Designing a nanobody against an ASCH domain protein

Arginine is the signature residue of this site on an ASCH domain-containing protein from Terriglobales. Its long, positively charged side chain recurs across the surface, among leucines and aromatic rings. Here a nanobody is varied against that surface, and each mutant is compared with the current lead, the best design so far. Every structure and every effect on binding comes from computation, not experiment.

Target sequence: MGLYNFQKRFVPDILAGRKRHTIRAERAHPDVPGNTLHLYTGLRQKGAKLLMRVCCTKVENIRISLNGVITVDDIALSNDECEQLARRDGFLGRRSFMAFWKGRLPFEGHIIHWKFEGKQ

Starting nanobody: QVQLQESGGGLVQPGGSLRLSCAASGSTFRPLYMGWYRQTPGNQRELVATISILGSTYYADSLKGRFTISRENAENTVYLQMNSLKPEDTAIYYCKYEIDYDFVADFDYWGQGTQVTVSS

This is the structural model for those sequences.
Amino acid sequence: MGLYNFQKRFVPDILAGRKRHTIRAERAHPDVPGNTLHLYTGLRQKGAKLLMRVCCTKVENIRISLNGVITVDDIALSNDECEQLARRDGFLGRRSFMAFWKGRLPFEGHIIHWKFEGKQ
Amino acid sequence: QVQLQESGGGLVQPGGSLRLSCAASGSTFRPLYMGWYRQTPGNQRELVATISILGSTYYADSLKGRFTISRENAENTVYLQMNSLKPEDTAIYYCKYEIDYDFVADFDYWGQGTQVTVSS
């Protein structure tokens, strides 16, 4: 069962169900759809807090090139799709999302989605 | 900078046991996952086992029941108890630490490796 640690800035969006996925590098034992994900904040510090346990619904491959081109399952995203991805991931938009990735590119990993136990 | 040091490898007869350990130097952080991999000449490293910061474990299917992973969080030390060793278990065993900060700290730290040789 996978543990996912989050920065405090993402916690409100996770608890409200606005953020329903996370982008992570490959793990030794990757989660697959149907697995339970354990969402935490503060795991490596005092006051670790379990936010929720959720069901993984989908795992997509993602690459972000040195020039900032985002490819999901081998399909490059349009500017609008990048904007939407950034907002769903808990950023204000594409600009703040790409600023987070500065110094971390190129990146290859997964988008791990979960079901929020609540309303549409 | 983090350095990982494996120990406990060596030569053992079939059916014997070994206990591998791996400790980190140069840091006091606690990795989210620790694990063991092994590699034979000409092949890719294969996963043996992982353990999370909360103690949940995963084992490669063919190795479950003979090997046990454990960790000591206070010392950032991971262990692999290997029982009922077979010649097929002969390999270089590597420890791996995974650090997770919602991408920023998903660094893979690898040990130098320790040789395990199972011979009649």
């Amino acid at each position: 069962m996978g543990l996912y640690n989050f920065q405090k800035r993402f916690v409100p969006d996770i608890l409200a169900g606005r953020k329903r996925h996370t982008i992570r590098a490959e793990r030794a034992h990757p989660d697959v759809p149907g697995n339970t994900l354990h969402l935490y904040t503060g795991l490596r510090q005092k006051g670790a807090k379990l936010l929720m346990r959720v069901c993984c619904t989908k795992v997509e491959n993602i690459r972000i090139s040195l020039n900032g081109v985002i490819t999901v399952d081998d399909i490059a995203l349009s500017n609008d799709e990048c904007e939407q991805l950034a907002r769903r991931d808990g950023f204000l938009g594409r600009r703040s999302f790409m600023a987070f990735w500065k110094g971390r590119l190129p990146f290859e990993g997964h988008i791990i989605h979960w079901k929020f136990e609540g309303k549409q | 900078q983090v350095q990982l040091q494996e120990s406990g490898g060596g030569l053992v007869q079939p059916g014997g046991s070994l206990r591998l350990s791996c400790a980190a130097s140069g840091s006091t952080f606690r990795p989210l996952y620790m694990g063991w991999y092994r590699q034979t000449p000409g092949n890719q490293r294969e996963l043996v086992a992982t353990i999370s910061i909360l103690g949940s474990t995963y084992y490669a299917d063919s190795l479950k029941g003979r090997f046990t992973i454990s960790r000591e969080n206070a010392e950032n030390t991971v262990y692999l108890q290997m029982n009922s060793l077979k010649p097929e278990d002969t390999a270089i065993y590597y420890c791996k630490y995974e650090i997770d900060y919602d991408f920023v700290a998903d660094f893979d730290y690898w040990g130098q490796g320790t040789q395990v040789t199972v011979s009649s």

Numbering runs sequentially along each chain, without an antibody numbering scheme.

1. What does L54G do in the binder's CDR2 loop? Result: predicted affinity decreases. Leu54 rests against the target's Leu3, Tyr40 and Leu43, and the mutant has no reliable pose. Glycine probably leaves this hydrophobic patch uncovered.

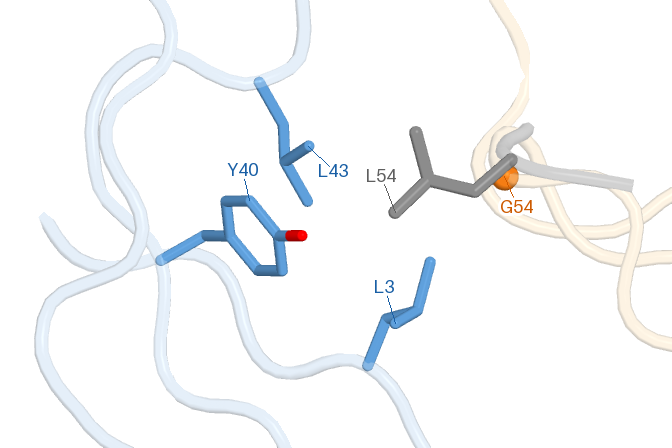
L54G, overlaid on the earlier pose near target Leu3, Tyr40 and Leu43, with the old side chain gray, the new one orange and target residues blue. The close-ups each come from a single predicted structure, whose polar contacts are dashed; some don't hold up in repeat predictions, and the text doesn't count them.

2. How do Y58D in CDR2 and D100G and V104S in CDR3 fare together? Result: the mutant is predicted to bind more weakly. The original residues supply, respectively, packing on target His29, salt bridges to target Arg24 and Arg27, and packing on target Arg104. No convincing pose emerges, and no single replacement can be blamed.

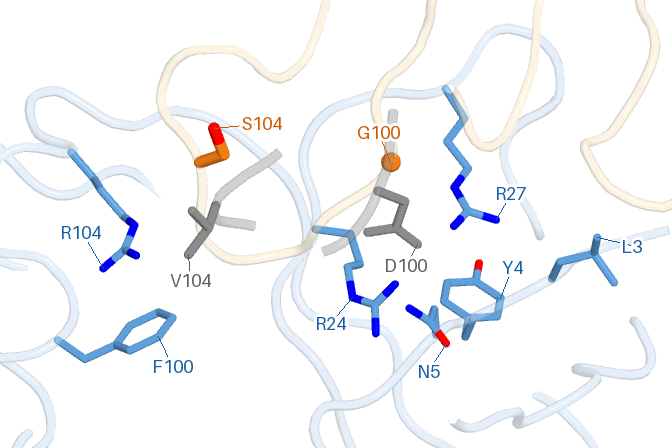
D100G and V104S near target Arg24, Arg27 and Arg104.

3. What about R30I in CDR1, combined with D100S and V104D? Result: predicted binding is weaker. Binder Arg30 only grazes target Arg44, but serine cannot reproduce the salt bridges of Asp100, and position 104 trades a hydrophobic side chain for a charge. Any of these might matter, and the pose is uncertain.

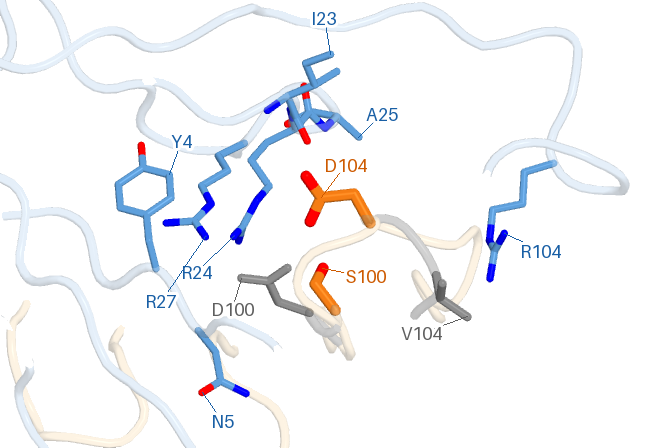
V104D and D100S, overlaid on the earlier pose near target Arg24, Arg27 and Arg104.

4. What happens with L54V? Result: the replacement is predicted to impair binding, and the mutant cannot be placed reliably. Valine is hydrophobic but shorter than leucine, so it may fall short of the target's Leu3, Tyr40 and Leu43.

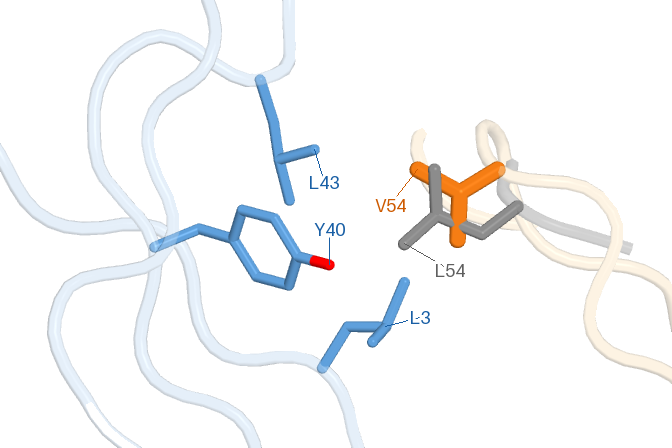
L54V beside target Leu3, Tyr40 and Leu43.

5. How does F103K affect CDR3? Result: predicted affinity is essentially unchanged, and the starting design remains the lead. Binder Phe103 lies against target Phe100 and Trp101, while lysine keeps only the Phe100 contact. Its long carbon chain may partly stand in for the ring.

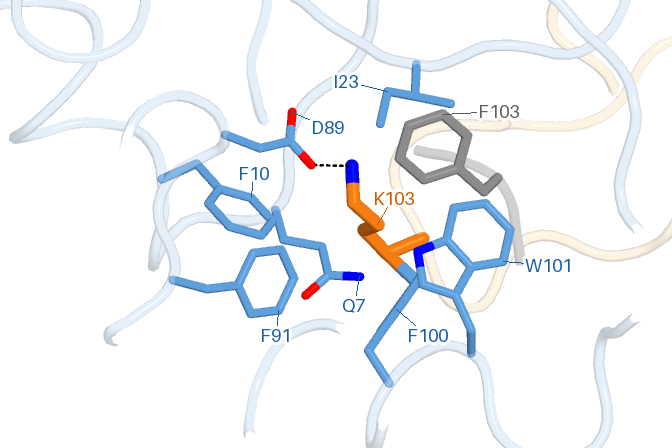
F103K near target Phe100 and Trp101.

6. What does D100Q do? Result: predicted affinity increases, making this the current lead. The salt bridges to target Arg24 and Arg27 give way to hydrogen bonds with Arg27 and the backbone of target Glu26. Binder Phe103 also gains packing on target Phe10 and Phe91. Glutamine is longer and can both donate and accept hydrogen bonds, which may suit this loop better than a charge.

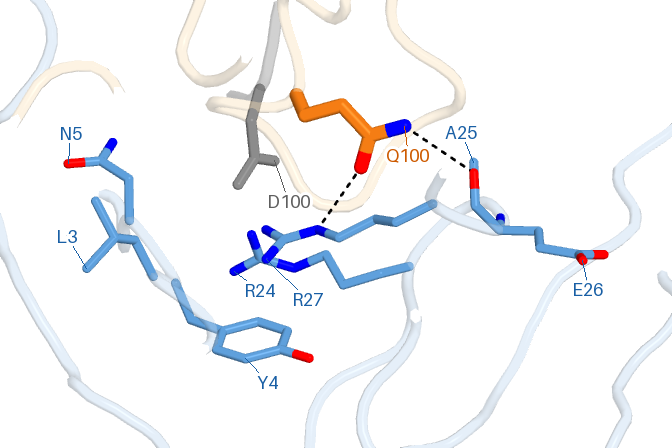
D100Q beside target Arg24, Glu26 and Arg27.

7. What is the effect of V104D alone? Result: predicted binding is far weaker. In the current lead, Val104 nestles against the target's Phe100, Trp101 and Arg104. Aspartate hardly reaches that Phe100, and binder Phe103 loses its newly gained contacts. A carboxylate seems poorly suited to these aromatic surroundings, despite the nearby arginine.

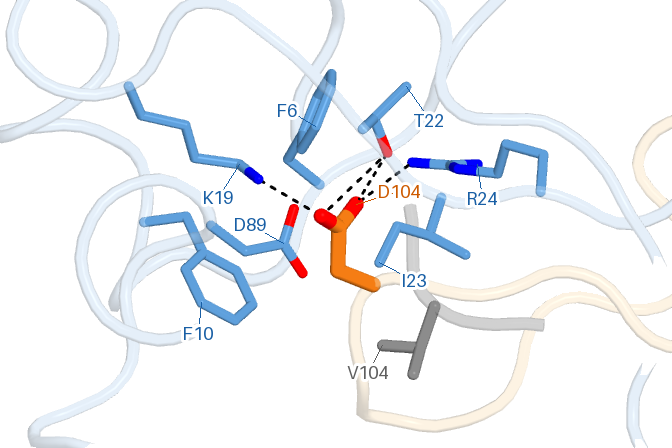
V104D, with the old binder overlaid on the new pose, near target Phe10, Ile23 and Arg24.

8. How do Y58W, Y101D and V104P perform together? Result: the modelled interaction gets stronger, and all three carry forward. Trp58 keeps the packing on target His29 and adds a hydrogen bond. Binder Tyr101 lay against target Asn5, Leu43 and Arg44, whereas Asp101 forms a salt bridge with Arg44 and a hydrogen bond with Asn5. Pro104 only brushes target Arg104, giving up valine's packing. Binder Arg30, Leu32 and Ile53 also gain contacts with target Arg44. This mutant alone cannot apportion the credit.

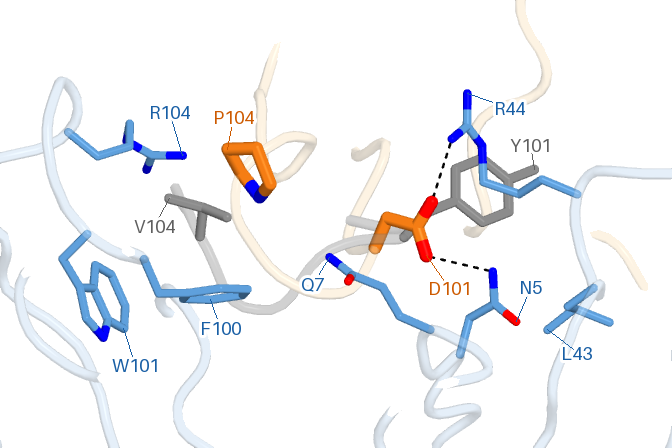
Y101D and V104P near target Asn5, Arg44 and Arg104.

9. What does L54F do? Result: predicted affinity decreases. Phenylalanine touches the same target residues as leucine, namely Leu3, Tyr40 and Leu43, so the contacts do not explain the drop. A rigid ring may simply fit less well.

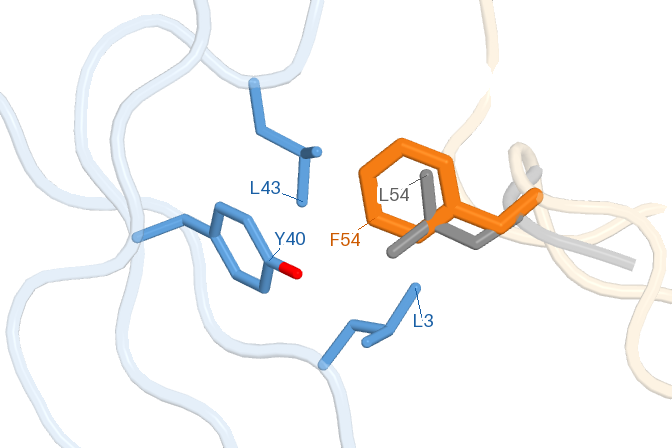
L54F against target Leu3, Tyr40 and Leu43.

10. How does Y33D affect CDR1? Result: the mutant is predicted to bind far more weakly, with no dependable pose. Binder Tyr33 packs against target Leu3 and hydrogen-bonds to target Arg27 and the backbone of Met1 and Leu3. A short, charged side chain probably cannot fill the ring's space.

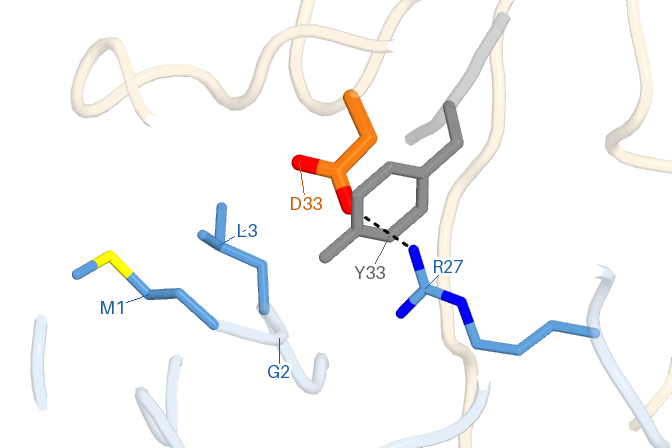
Y33D near target Met1, Leu3 and Arg27.

11. And Y33I? Result: predicted binding is weaker. Isoleucine contacts only target Met1 and makes none of tyrosine's hydrogen bonds. Binder Thr50 picks up target His29, but Gln100 and Asp102 each lose a hydrogen bond to the target backbone. Hydrophobicity alone appears insufficient at position 33.

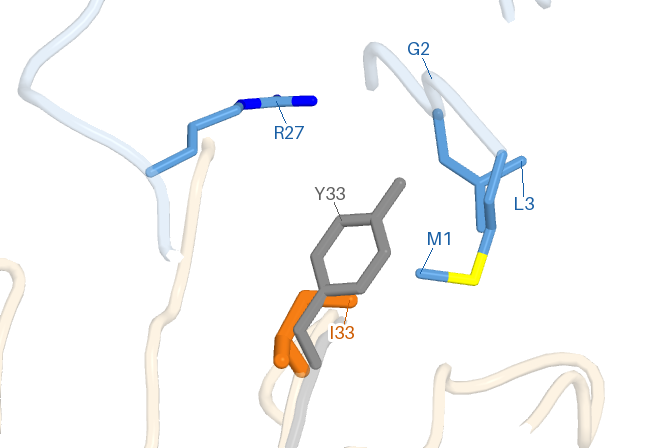
Y33I near target Met1, Leu3 and Arg27.

12. What follows from Q100R, F103M and D106S, all in CDR3? Result: the combination is predicted to impair binding. Gln100 hydrogen-bonds to target Arg27 and the backbone of Ala25 and Glu26, whereas arginine merely grazes target Arg44. Met103 still packs on target Phe100, and position 106 stays peripheral. Binder Glu98 loses its hydrogen bond to target Ala28. Charge repulsion at position 100 is plausible, though not isolated here.

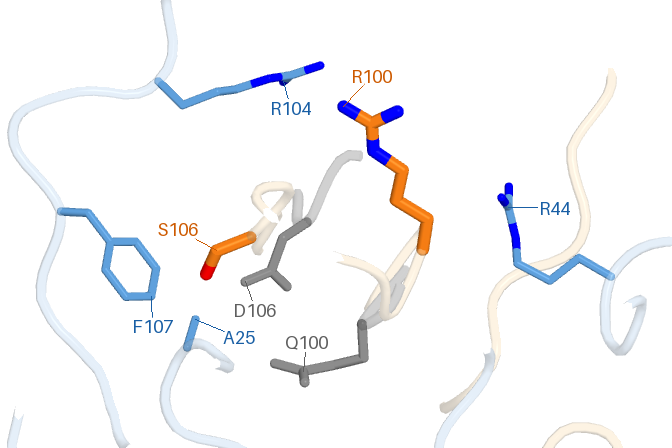
Q100R and D106S, with the old binder overlaid on the new pose, near target Ala25, Arg44 and Arg104.

13. What does E98I do near the base of CDR3? Result: predicted affinity decreases sharply. Glu98 lies against target Arg27 and Ala28 and hydrogen-bonds to the Ala28 backbone, while isoleucine makes no lasting contact. Binder Ile53, Leu54 and Gln100 lose contacts too, suggesting that the glutamate anchors the wider interface.

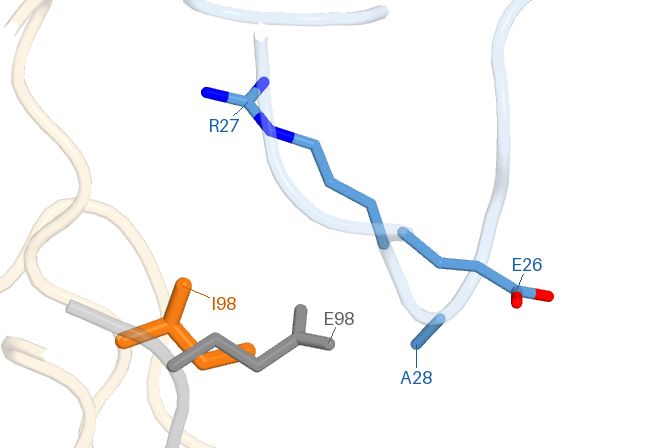
E98I beside target Glu26, Arg27 and Ala28.

14. How does D101M fare? Result: the modelled interaction gets weaker. Methionine still leans on target Arg44 but loses both the salt bridge and the hydrogen bond to target Asn5. Neighboring binder residues Gln100 and Asp102 shed contacts as well. Packing seems a poor substitute for the carboxylate.

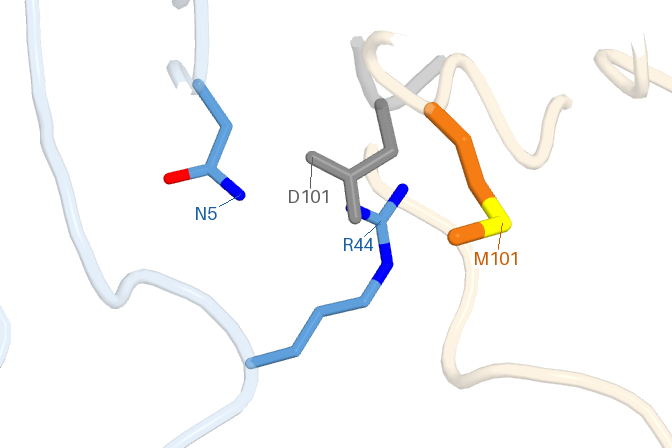
D101M beside target Asn5 and Arg44.

15. What do Q100T, P104N and D106G do together? Result: the mutant is predicted to bind more weakly. Thr100 holds on to target Arg27 and bonds through its backbone to target Arg24, but misses the backbone of Ala25 and Glu26. Positions 104 and 106 barely engage the target before or after, and binder Phe103 slips off target Phe100. Threonine's shorter reach may contribute, but the three effects cannot be separated.

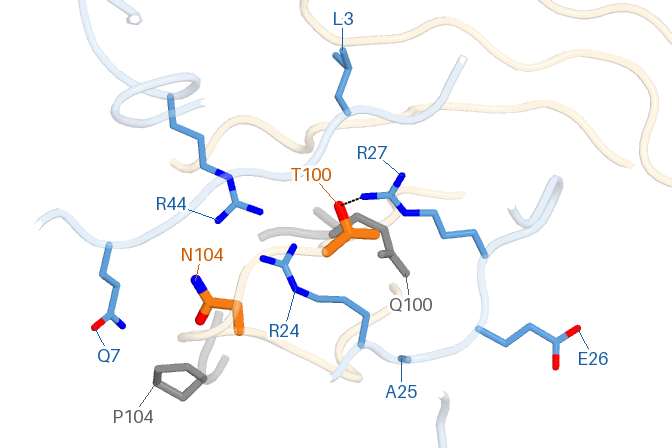
Q100T and P104N near target Ala25, Glu26, Arg27 and Arg44.

16. What happens with Y33F? Result: predicted affinity increases, and this mutant becomes the current lead. Removing the hydroxyl costs tyrosine's hydrogen bonds, and the ring now packs against target Met1 and Arg27. Given the aspartate and isoleucine outcomes, the aromatic ring seems to be what counts. The contacts do not fully explain the gain, though a partly buried hydroxyl may cost more than its bonds repay.

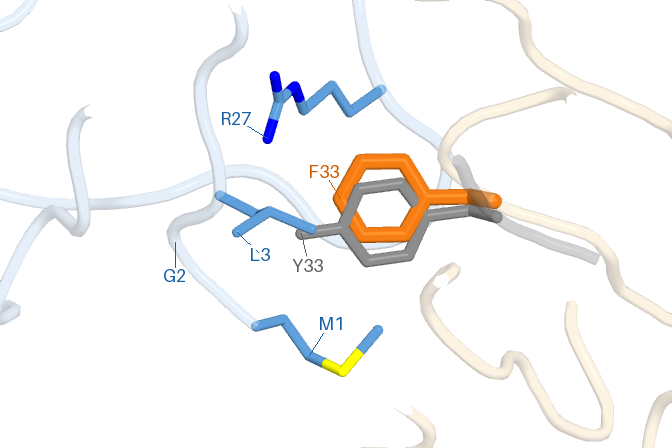
Y33F near target Met1, Leu3 and Arg27.

17. What does the reversion D101Y do? Result: predicted binding is weaker. Tyrosine spreads over target Asn5, Leu43 and Arg44, but the salt bridge and hydrogen bond disappear, and binder Arg30 lets go of Arg44. Since only position 101 changes, this suggests that aspartate contributed to the gain in mutant 8.

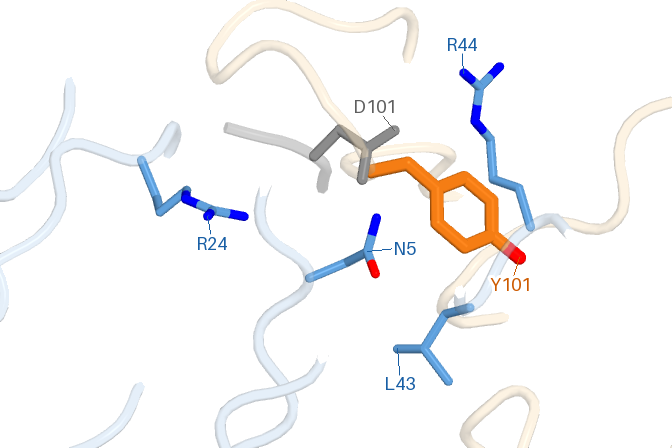
D101Y near target Asn5, Leu43 and Arg44.

18. How does L54F behave with Phe33 in the binder? Result: predicted affinity decreases. The ring again contacts target Leu3, Tyr40 and Leu43, while binder Arg30 loses its backbone hydrogen bond to target Arg44. With smaller and larger replacements both faring worse, leucine's size and shape appear to match this patch.

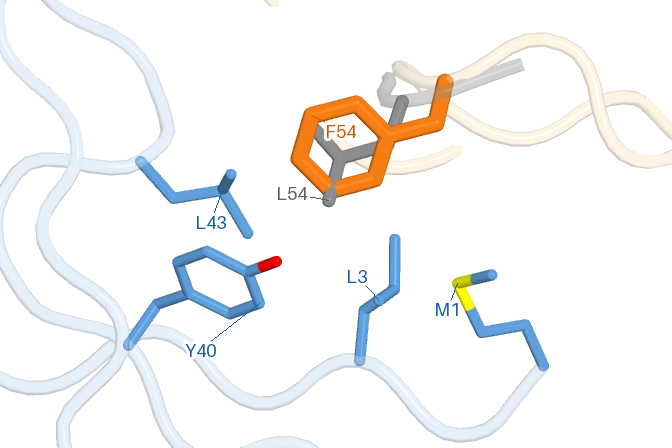
L54F near target Met1, Leu3, Tyr40 and Leu43.

The best design overall is mutant 16, which carries Y33F, Y58W, D100Q, Y101D and V104P. It is predicted to bind far more tightly than the starting nanobody, and its interface is modelled with confidence.

Final nanobody: QVQLQESGGGLVQPGGSLRLSCAASGSTFRPLFMGWYRQTPGNQRELVATISILGSTWYADSLKGRFTISRENAENTVYLQMNSLKPEDTAIYYCKYEIQDDFPADFDYWGQGTQVTVSS

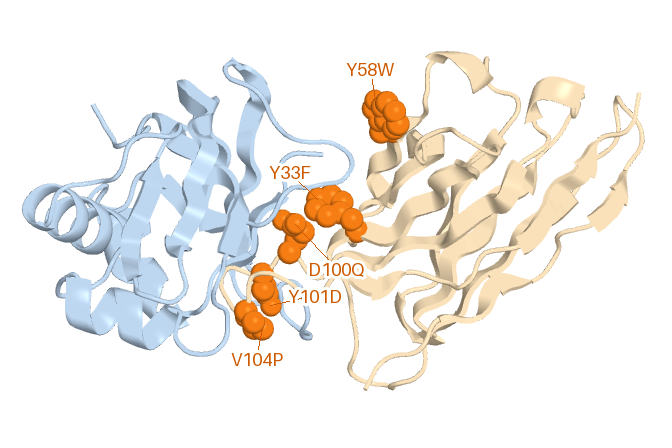
The final complex, with the target pale blue, the binder pale orange and side chains that differ from the start as orange spheres.

So what does this target want? The predictions favor precise polar contacts from CDR3: a glutamate at binder position 98 for the backbone of target Ala28, a glutamine at 100 for the target loop from Ala25 to Arg27, and an aspartate at 101 for target Arg44 and Asn5. They also favor an aromatic ring at binder position 33, preferably phenylalanine, against target Met1 and Arg27, and leucine at 54 against target Leu3, Tyr40 and Leu43.

Binder Trp58 and Pro104 are compatible with this interface, but neither was tested alone. Position 103 tolerated lysine in the starting design.

The predictions argue against resizing binder Leu54, removing the ring at 33, or putting hydrophobic side chains at 98 and 101. They also discourage adding acids simply because the site is rich in arginine: aspartate is favored at binder position 101, loses to glutamine at 100, and is strongly disfavored at 33 and 104.